A leucine sits at the end of a helix, just before the target's chain runs out, with loops from a nanobody gathered around its greasy side chain. The target is a response regulator transcription factor from Actinomycetes, possibly just one domain of it.

Target sequence: MSSREELTDRELSILRALQGPATQREIGAALFLSINTVKAYNKSLYRKLGVASRHDAVTAARELGLI

Starting nanobody: QVQLVESGGGLVQAGGSLRLSCAVSGRTSGTAAVGWFRQAPGKEREFVATILWKSGLTLYADSVKGRFTISRDTAKNMVFLQMNSLKIEDTALYYCAVFLRGRGVRIYLPEEYAYWGQGTQVTVSS

This is the structural model for those sequences.
């Protein structure tokens, strides 16, 4: 089954922010998103990358050349 | 520019185990991941498992989680698939393949992989 999409521009923006020290709330403030919206994007982004943590998401993204 | 050679396939009874090997050679510096795919007669090639080369992070198809384990030896440029609790439905030609850096996130799609081995047959009997 091969139906998963690439990362959206918003998912990429959040992924770039996850590299730094900002909390989800701080990322939301910077991107004009509620914390719940940031959490939803994180869930989608983690699923697409096949990871369960912020550290692994950043690691995988760097290895794949996304960031 | 990258060559892959699978080995370790064979005939095994249901409930048994096999370990597949994939030797990766050539210009490997752009390799982000190495994955295993399989194709049963009359079916499309399907994702089994993949491993990110540097970190060792893994992704598995739901149908094999808990039964199969992908691993790699970076010093020997080898990738392995340990297959336990084999079922008749696991019968297929098994391929390893290389995913290049910069292709995206769809490491479960066979069409996104750049280089492929010739495959090794796994046949599970009752």
């Amino acid at each position: 089954m091969s139906s998963r999409e690439e990362l959206t521009d918003r998912e990429l923006s959040i992924l770039r922010a996850l590299q730094g020290p900002a909390t989800q709330r701080e990322i939301g403030a910077a991107l004009f998103l509620s914390i719940n919206t940031v959490k939803a994007y994180n869930k989608s982004l983690y699923r697409k990358l096949g990871v369960a943590s912020r550290h692994d998401a950043v690691t995988a993204a760097r290895e794949l050349g996304l960031i | 520019q990258v060559q892959l050679v699978e080995s370790g396939g064979g005939l095994v009874q249901a409930g048994g185990s096999l370990r597949l090997s994939c030797a990766v050679s050539g210009r490997t510096s752009g390799t982000a991941a190495v994955g295993w795919f399989r194709q049963a007669p009359g079916k499309e090639r399907e994702f089994v498992a993949t491993i990110l080369w540097k970190s060792g992070l893994t992704l598995y198809a739901d149908s094999v989680k808990g039964r199969f384990t992908i691993s790699r030896d970076t010093a020997k440029n080898m990738v392995f698939l340990q297959m336990n609790s084999l079922k008749i439905e696991d019968t297929a030609l098994y391929y390893c393949a290389v995913f290049l850096r910069g292709r995206g996130v769809r490491i479960y799609l066979p069409e996104e992989y750049a280089y492929w081995g010739q495959g090794t047959q796994v046949t599970v009997s009752s």

Numbering runs sequentially along each chain, with no antibody scheme. That leucine is the target's Leu64, and the site also takes in nearby Ala60 and Glu63, the stretch from Arg47 to Gly50, and Glu6. All structures and binding effects here are model predictions, so experiments might show something different. Each variant makes one substitution in the nanobody and is compared with the baseline, the best design so far.

## Variant 1: position 52

Q: Does asparagine in place of Leu52 affect binding?

A: It seems to: predicted binding weakens. Leu52, in the binder's CDR2 loop, rests against the target's Ala60 and Glu63. Asparagine is shorter and polar, probably a poor match for alanine's methyl group, and the variant has no reliable docking position.

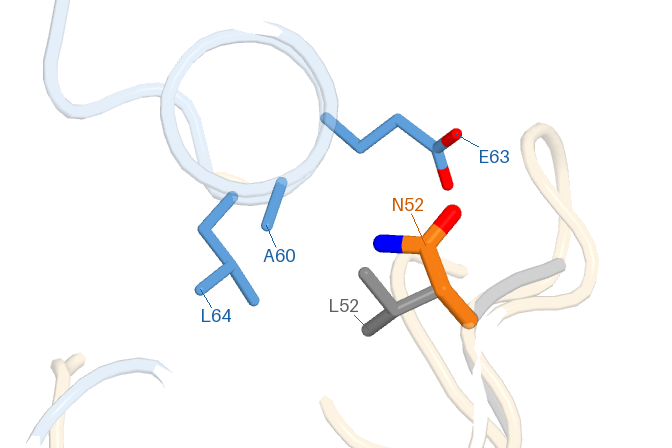
Asparagine (orange) in place of Leu52 (gray), overlaid on the earlier pose beside the target's Ala60, Glu63 and Leu64 (blue). The close-ups each come from a single predicted structure, whose polar contacts are dashed; only those that persist from model to model count as bonds in the text.

## Variant 2: position 52

Q: Is valine in place of Leu52 deleterious to binding?

A: Yes, it is predicted to be. Valine is hydrophobic but a carbon shorter, so it may fall short of the target's Ala60 and Glu63. The complex is too uncertain to confirm this.

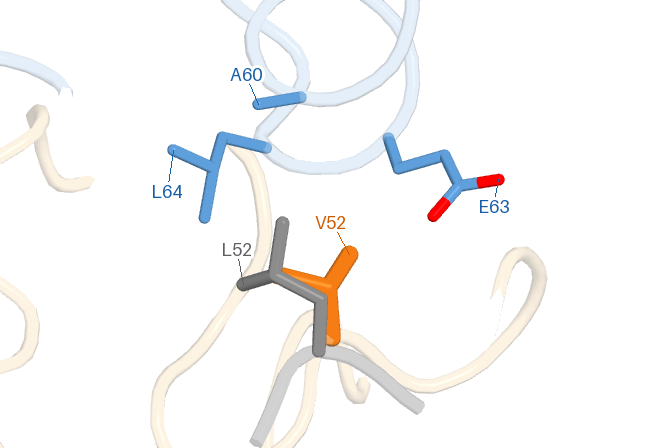
Valine in place of Leu52, with the target's Ala60, Glu63 and Leu64.

## Variant 3: position 55

Q: Can phenylalanine in place of Ser55 be regarded as beneficial?

A: No, it is computed to be detrimental. Ser55 in CDR2 hydrogen-bonds to the target's Glu63 through both backbone and side chain. Phenylalanine trades the hydroxyl for a bulky ring that cannot donate such a bond, which may be why no clear pose emerges.

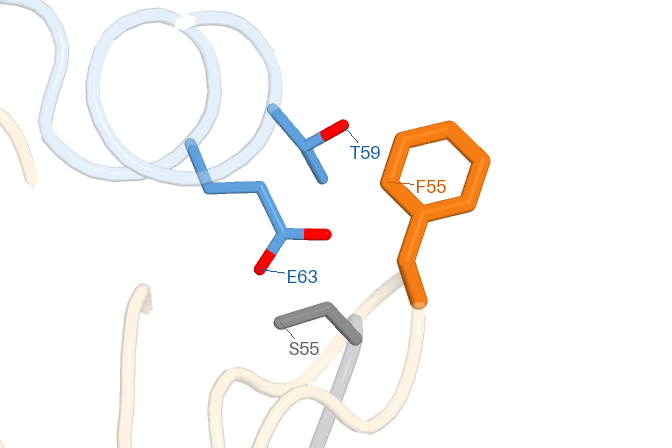
Phenylalanine in place of Ser55, with the target's Thr59 and Glu63.

## Variant 4: position 101

Q: How does leucine in place of Arg101 stack up against the baseline?

A: Behind it on predicted binding. Arg101 in CDR3 hydrogen-bonds to the backbone of the target's Arg62 and lies against Gly65. Leucine's side chain cannot make that bond, and this design shows no dependable alternative fit.

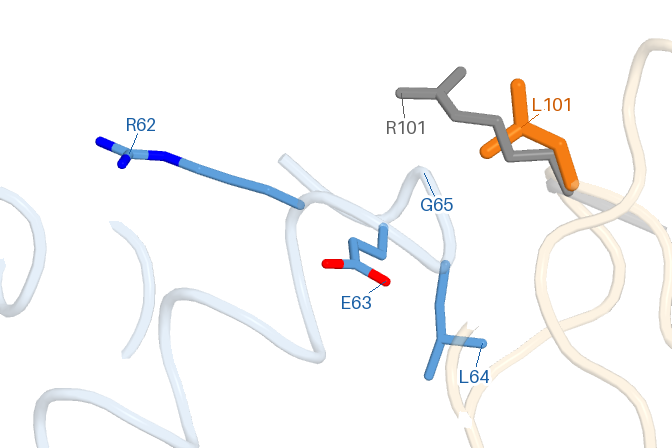
Leucine in place of Arg101, with target residues Arg62 through Gly65.

## Variant 5: position 52

Q: Does proline in place of Leu52 change binding?

A: Apparently so: modelled binding weakens, and the pose becomes uncertain. Proline's ring curls back onto its own backbone, so it probably loses leucine's reach toward the target's Ala60 and Glu63. It may also distort CDR2.

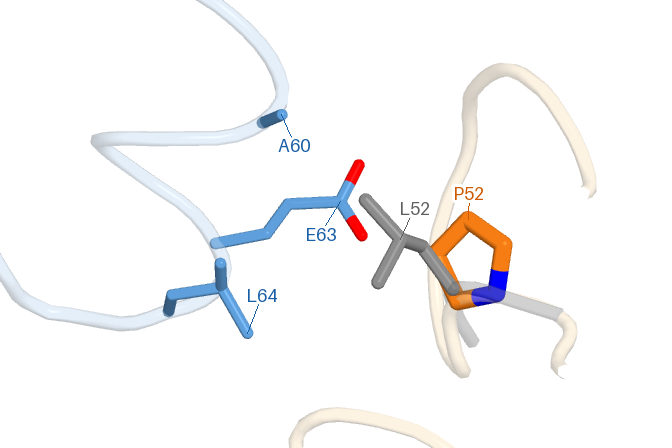
Proline in place of Leu52, overlaid on the earlier pose beside the target's Ala60, Glu63 and Leu64.

## Variant 6: position 101

Q: Does proline in place of Arg101 harm binding?

A: Yes, the prediction is unfavorable, with no settled arrangement. Proline cannot reproduce the hydrogen bond to the target's Arg62. It also constrains the backbone next to the binder's Gly102, which bonds to the target's Leu64.

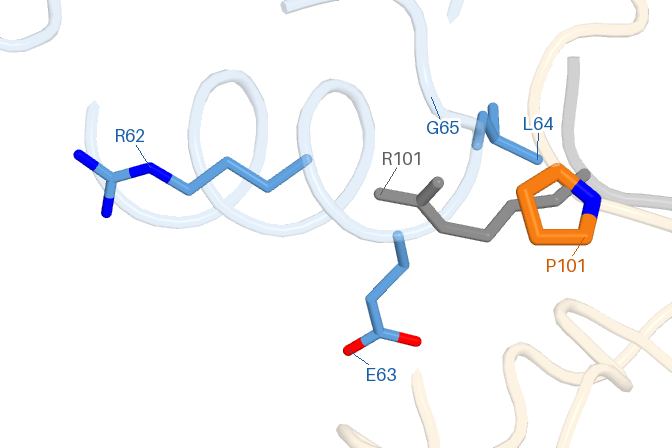
Proline in place of Arg101, with target residues Arg62 through Gly65.

## Variant 7: position 32

Q: Is histidine in place of Ala32 good for engaging the target?

A: No, it is expected to hurt. Ala32 in CDR1 sets its methyl group against the target's Leu64. A larger, polar ring plausibly crowds that spot, though the variant cannot be placed with any certainty.

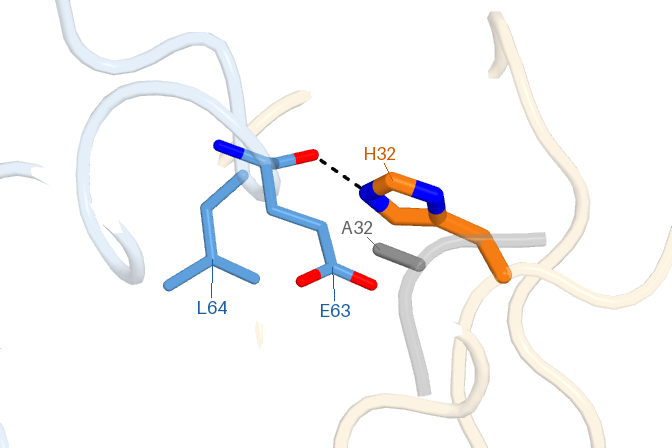
Histidine in place of Ala32, with the target's Glu63 and Leu64.

## Variant 8: position 112

Q: Where does lysine in place of Glu112 stand against the baseline?

A: Ahead of it on predicted binding. Glu112 in CDR3 has no lasting contact with the target, while lysine just grazes the target's Glu6. With so light a touch, the likely benefit is electrostatic: a positive charge replaces a negative one near an acidic residue. This variant becomes the baseline.

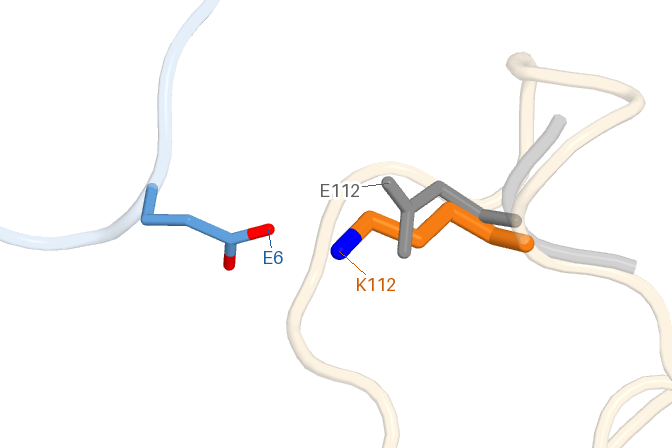
Lysine in place of Glu112, with the target's Glu6.

## Variant 9: position 110

Q: Does alanine in place of Pro110 affect binding?

A: It doesn't appear to in the prediction. Neither residue keeps contact with the target, and CDR3 seems to tolerate losing proline's rigidity here. The baseline retains Pro110.

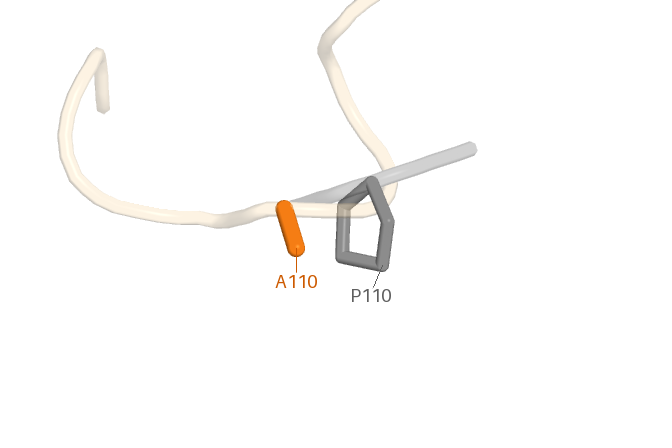
Alanine in place of Pro110, with no target residue close enough to draw.

## Variant 10: position 106

Q: Is glutamate in place of Arg106 deleterious?

A: Yes, according to the prediction. Arg106 in CDR3 lies along the target's Glu5 and Glu6 and forms a salt bridge with Glu6. Reversing the charge likely turns attraction into repulsion, and no convincing complex results.

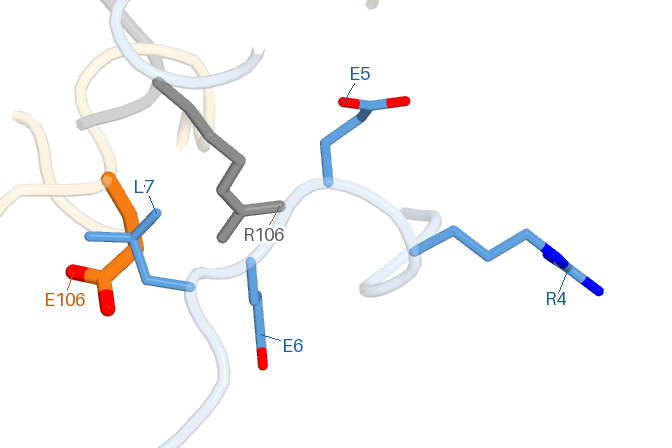
Glutamate in place of Arg106, with target residues Arg4 through Leu7.

## Variant 11: position 52

Q: Can lysine in place of Leu52 be counted as beneficial?

A: No, it is predicted to be inconsequential. Lysine keeps the contact with the target's Ala60 but loses the one with Glu63. Its long hydrocarbon stem may stand in for leucine where shorter side chains could not, although those were tried on an earlier baseline. Leu52 stays.

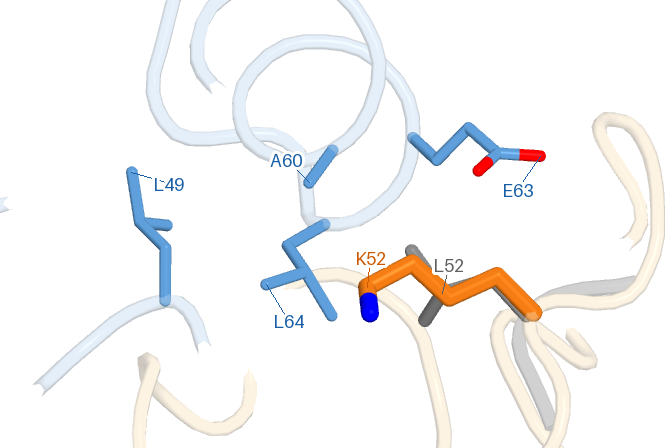
Lysine in place of Leu52, with the target's Leu49, Ala60, Glu63 and Leu64.

## Variant 12: position 102

Q: How does asparagine in place of Gly102 compare with the baseline?

A: Roughly level on computed binding. Gly102 in CDR3 makes a backbone-to-backbone hydrogen bond with the target's Leu64, and asparagine preserves it. Asparagine can adopt many of the backbone shapes glycine favors, which may explain the tolerance. Gly102 stays.

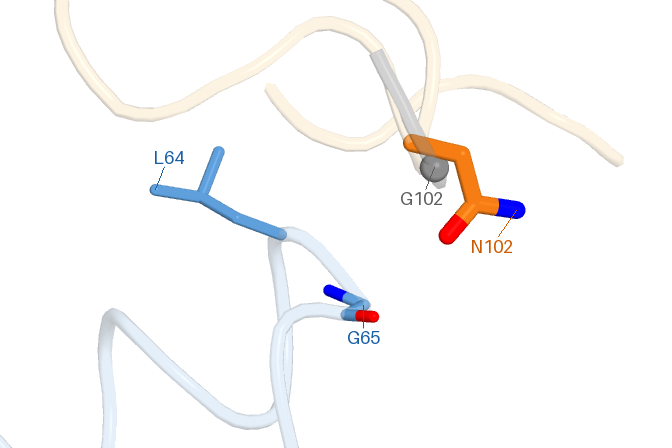
Asparagine in place of Gly102, with the target's Leu64 and Gly65.

## Variant 13: position 101

Q: With Lys112 now present, does leucine in place of Arg101 affect binding?

A: It doesn't appear to: predicted binding is about the same. Leucine gives up the bond to the target's Arg62 and settles against Leu64, while the binder's Ala32 and Gly102 lose their contacts with that residue. Elsewhere, the binder's Arg106 meets the target's Lys48, and its Tyr108 hydrogen-bonds to the backbone of Arg47 and Lys48.

These gains seem to offset the losses. The same substitution fared worse before Lys112, so its effect evidently depends on context. Arg101 stays.

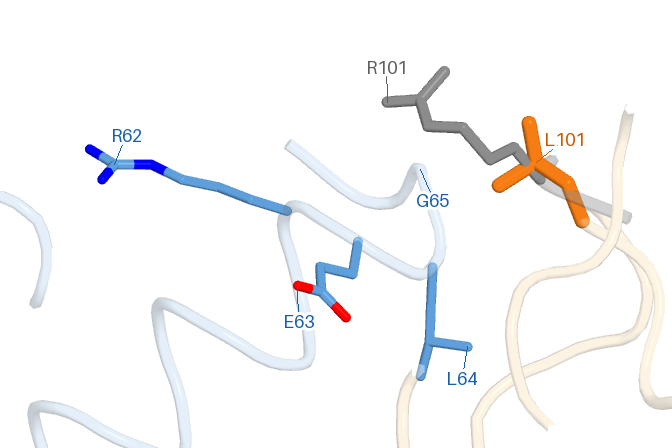
Leucine in place of Arg101, with target residues Arg62 through Gly65.

## Variant 14: position 29

Q: Is aspartate in place of Ser29 harmful to binding?

A: No, it is predicted to be advantageous. Neither side chain at this CDR1 position holds a contact with the target. The binder's Leu57 picks up contact with the target's Ala60, but that is in another loop, and the contacts do not really explain the gain. Asp29 joins Lys112 in the baseline.

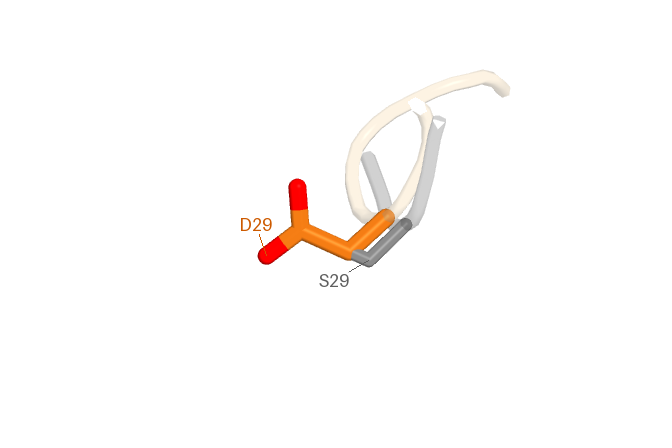
Aspartate in place of Ser29, with no target residue close enough to draw.

## Variant 15: position 107

Q: Can arginine in place of Ile107 be regarded as beneficial?

A: Yes, and the predicted gain is large. Ile107 in CDR3 only brushes the target's Leu64. Arginine lies against it and also hydrogen-bonds to the backbone of the target's Leu49. Its long stem and polar tip seem well suited to a greasy surface with a backbone carbonyl beyond it.

Other binder residues adjust: Leu52 reaches the target's Leu64, Leu59 meets Gly50, and the backbone of Arg106 bonds to Glu6. Leu57 loses the target's Ala60, and Arg106 loses Glu5. Arg107 is carried forward.

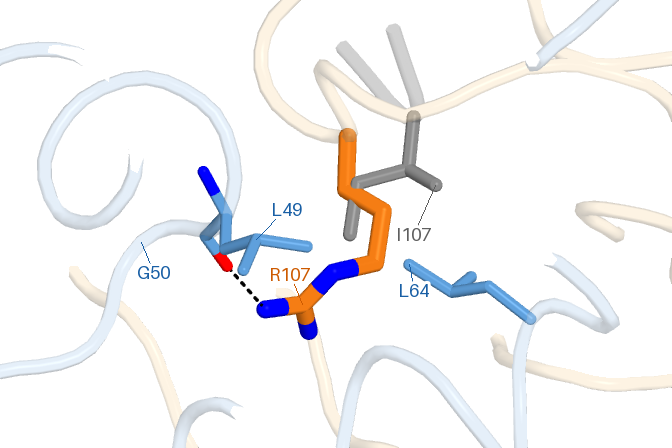
Arginine in place of Ile107, with the target's Leu49, Gly50 and Leu64.

## Variant 16: position 102

Q: How does tyrosine in place of Gly102 measure up to the baseline?

A: Far behind it on predicted binding. Tyrosine leans on the target's Gly65, but the backbone hydrogen bond to Leu64 is gone. Since asparagine kept that bond at no evident cost, the trouble is probably a bulky ring displacing the loop.

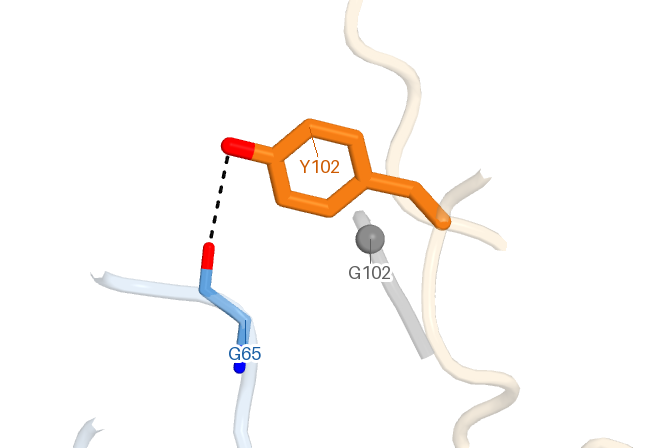
Tyrosine in place of Gly102, with the old binder overlaid on the new pose beside the target's Gly65.

## Variant 17: position 107

Q: Does tryptophan in place of Arg107 alter binding?

A: It seems to: modelled binding weakens. Tryptophan keeps both the bond to the target's Leu49 and the contact with Leu64, so the cost appears to lie elsewhere. The binder's Arg106 loses its salt bridge to the target's Glu6 and ends up near the like-charged Arg47. Binder residues Lys54 and Leu57 lose, respectively, a backbone bond to the target's Glu63 and contact with Thr59.

The binder's Tyr108 gains a bond to the backbone of the target's Lys48, apparently too little to compensate. The rigid ring may be nudging the whole interface out of line.

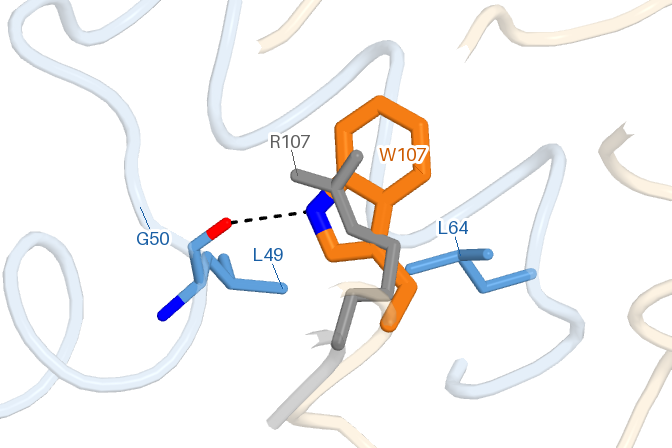
Tryptophan in place of Arg107, with the target's Leu49, Gly50 and Leu64.

## Variant 18: position 52

Q: Is aspartate in place of Leu52 deleterious?

A: Yes, severely so in the prediction, and no trustworthy pose remains. In this baseline Leu52 touches the target's Ala60, Glu63 and Leu64. Aspartate is short and would put a negative charge against hydrophobic groups and beside a glutamate, a likely mismatch on both grounds.

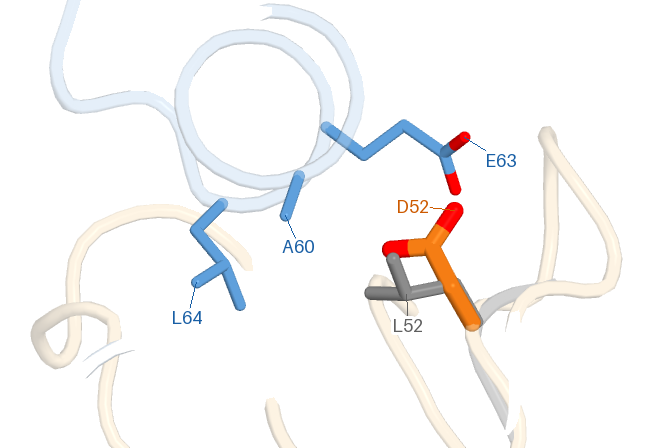
Aspartate in place of Leu52, overlaid on the earlier pose beside the target's Ala60, Glu63 and Leu64.

## What this target wants

The best design is variant 15, which combines Asp29, Arg107 and Lys112. Its predicted binding is far better than the starting nanobody's, and its interface is modelled with confidence.

Final nanobody: QVQLVESGGGLVQAGGSLRLSCAVSGRTDGTAAVGWFRQAPGKEREFVATILWKSGLTLYADSVKGRFTISRDTAKNMVFLQMNSLKIEDTALYYCAVFLRGRGVRRYLPEKYAYWGQGTQVTVSS

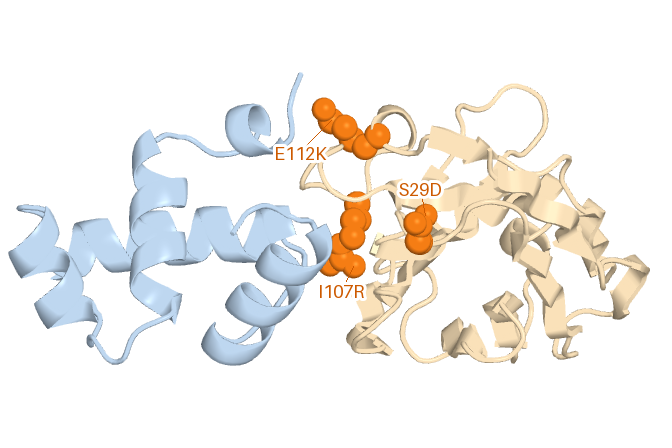
The final complex, with the target pale blue, the binder pale orange and the side chains that differ from the start as orange spheres.

The predictions favor a close fit around the target's Leu64, supplied by the binder's Ala32, Leu52, Phe99 and Arg107. Position 32 does better small, and position 52 wants hydrocarbon reach, from leucine or perhaps lysine. At 107, flexible arginine outdoes both isoleucine and tryptophan.

Hydrogen bonds frame that patch. The binder's Lys54 and Ser55 hold the target's Glu63, its Arg107 reaches the backbone of Leu49, and its Gly102 pairs with the backbone of Leu64, a job asparagine can also do. The binder's Arg101 bonds to the end of the same helix, though leucine can replace it in some contexts.

Near the target's Glu6, the predictions favor positive charge: the binder's Arg106 and Lys112 both form salt bridges with it in the final design, while its Val105 nestles among Leu7, Leu49 and Leu66 of the target. Asp29 is also favored, for unclear reasons.

On the binder, the predictions argue against short side chains at 52, acidic ones at 52, 106 or 112, proline at 52 or 101, and bulky rings at 32, 55, 102 or 107.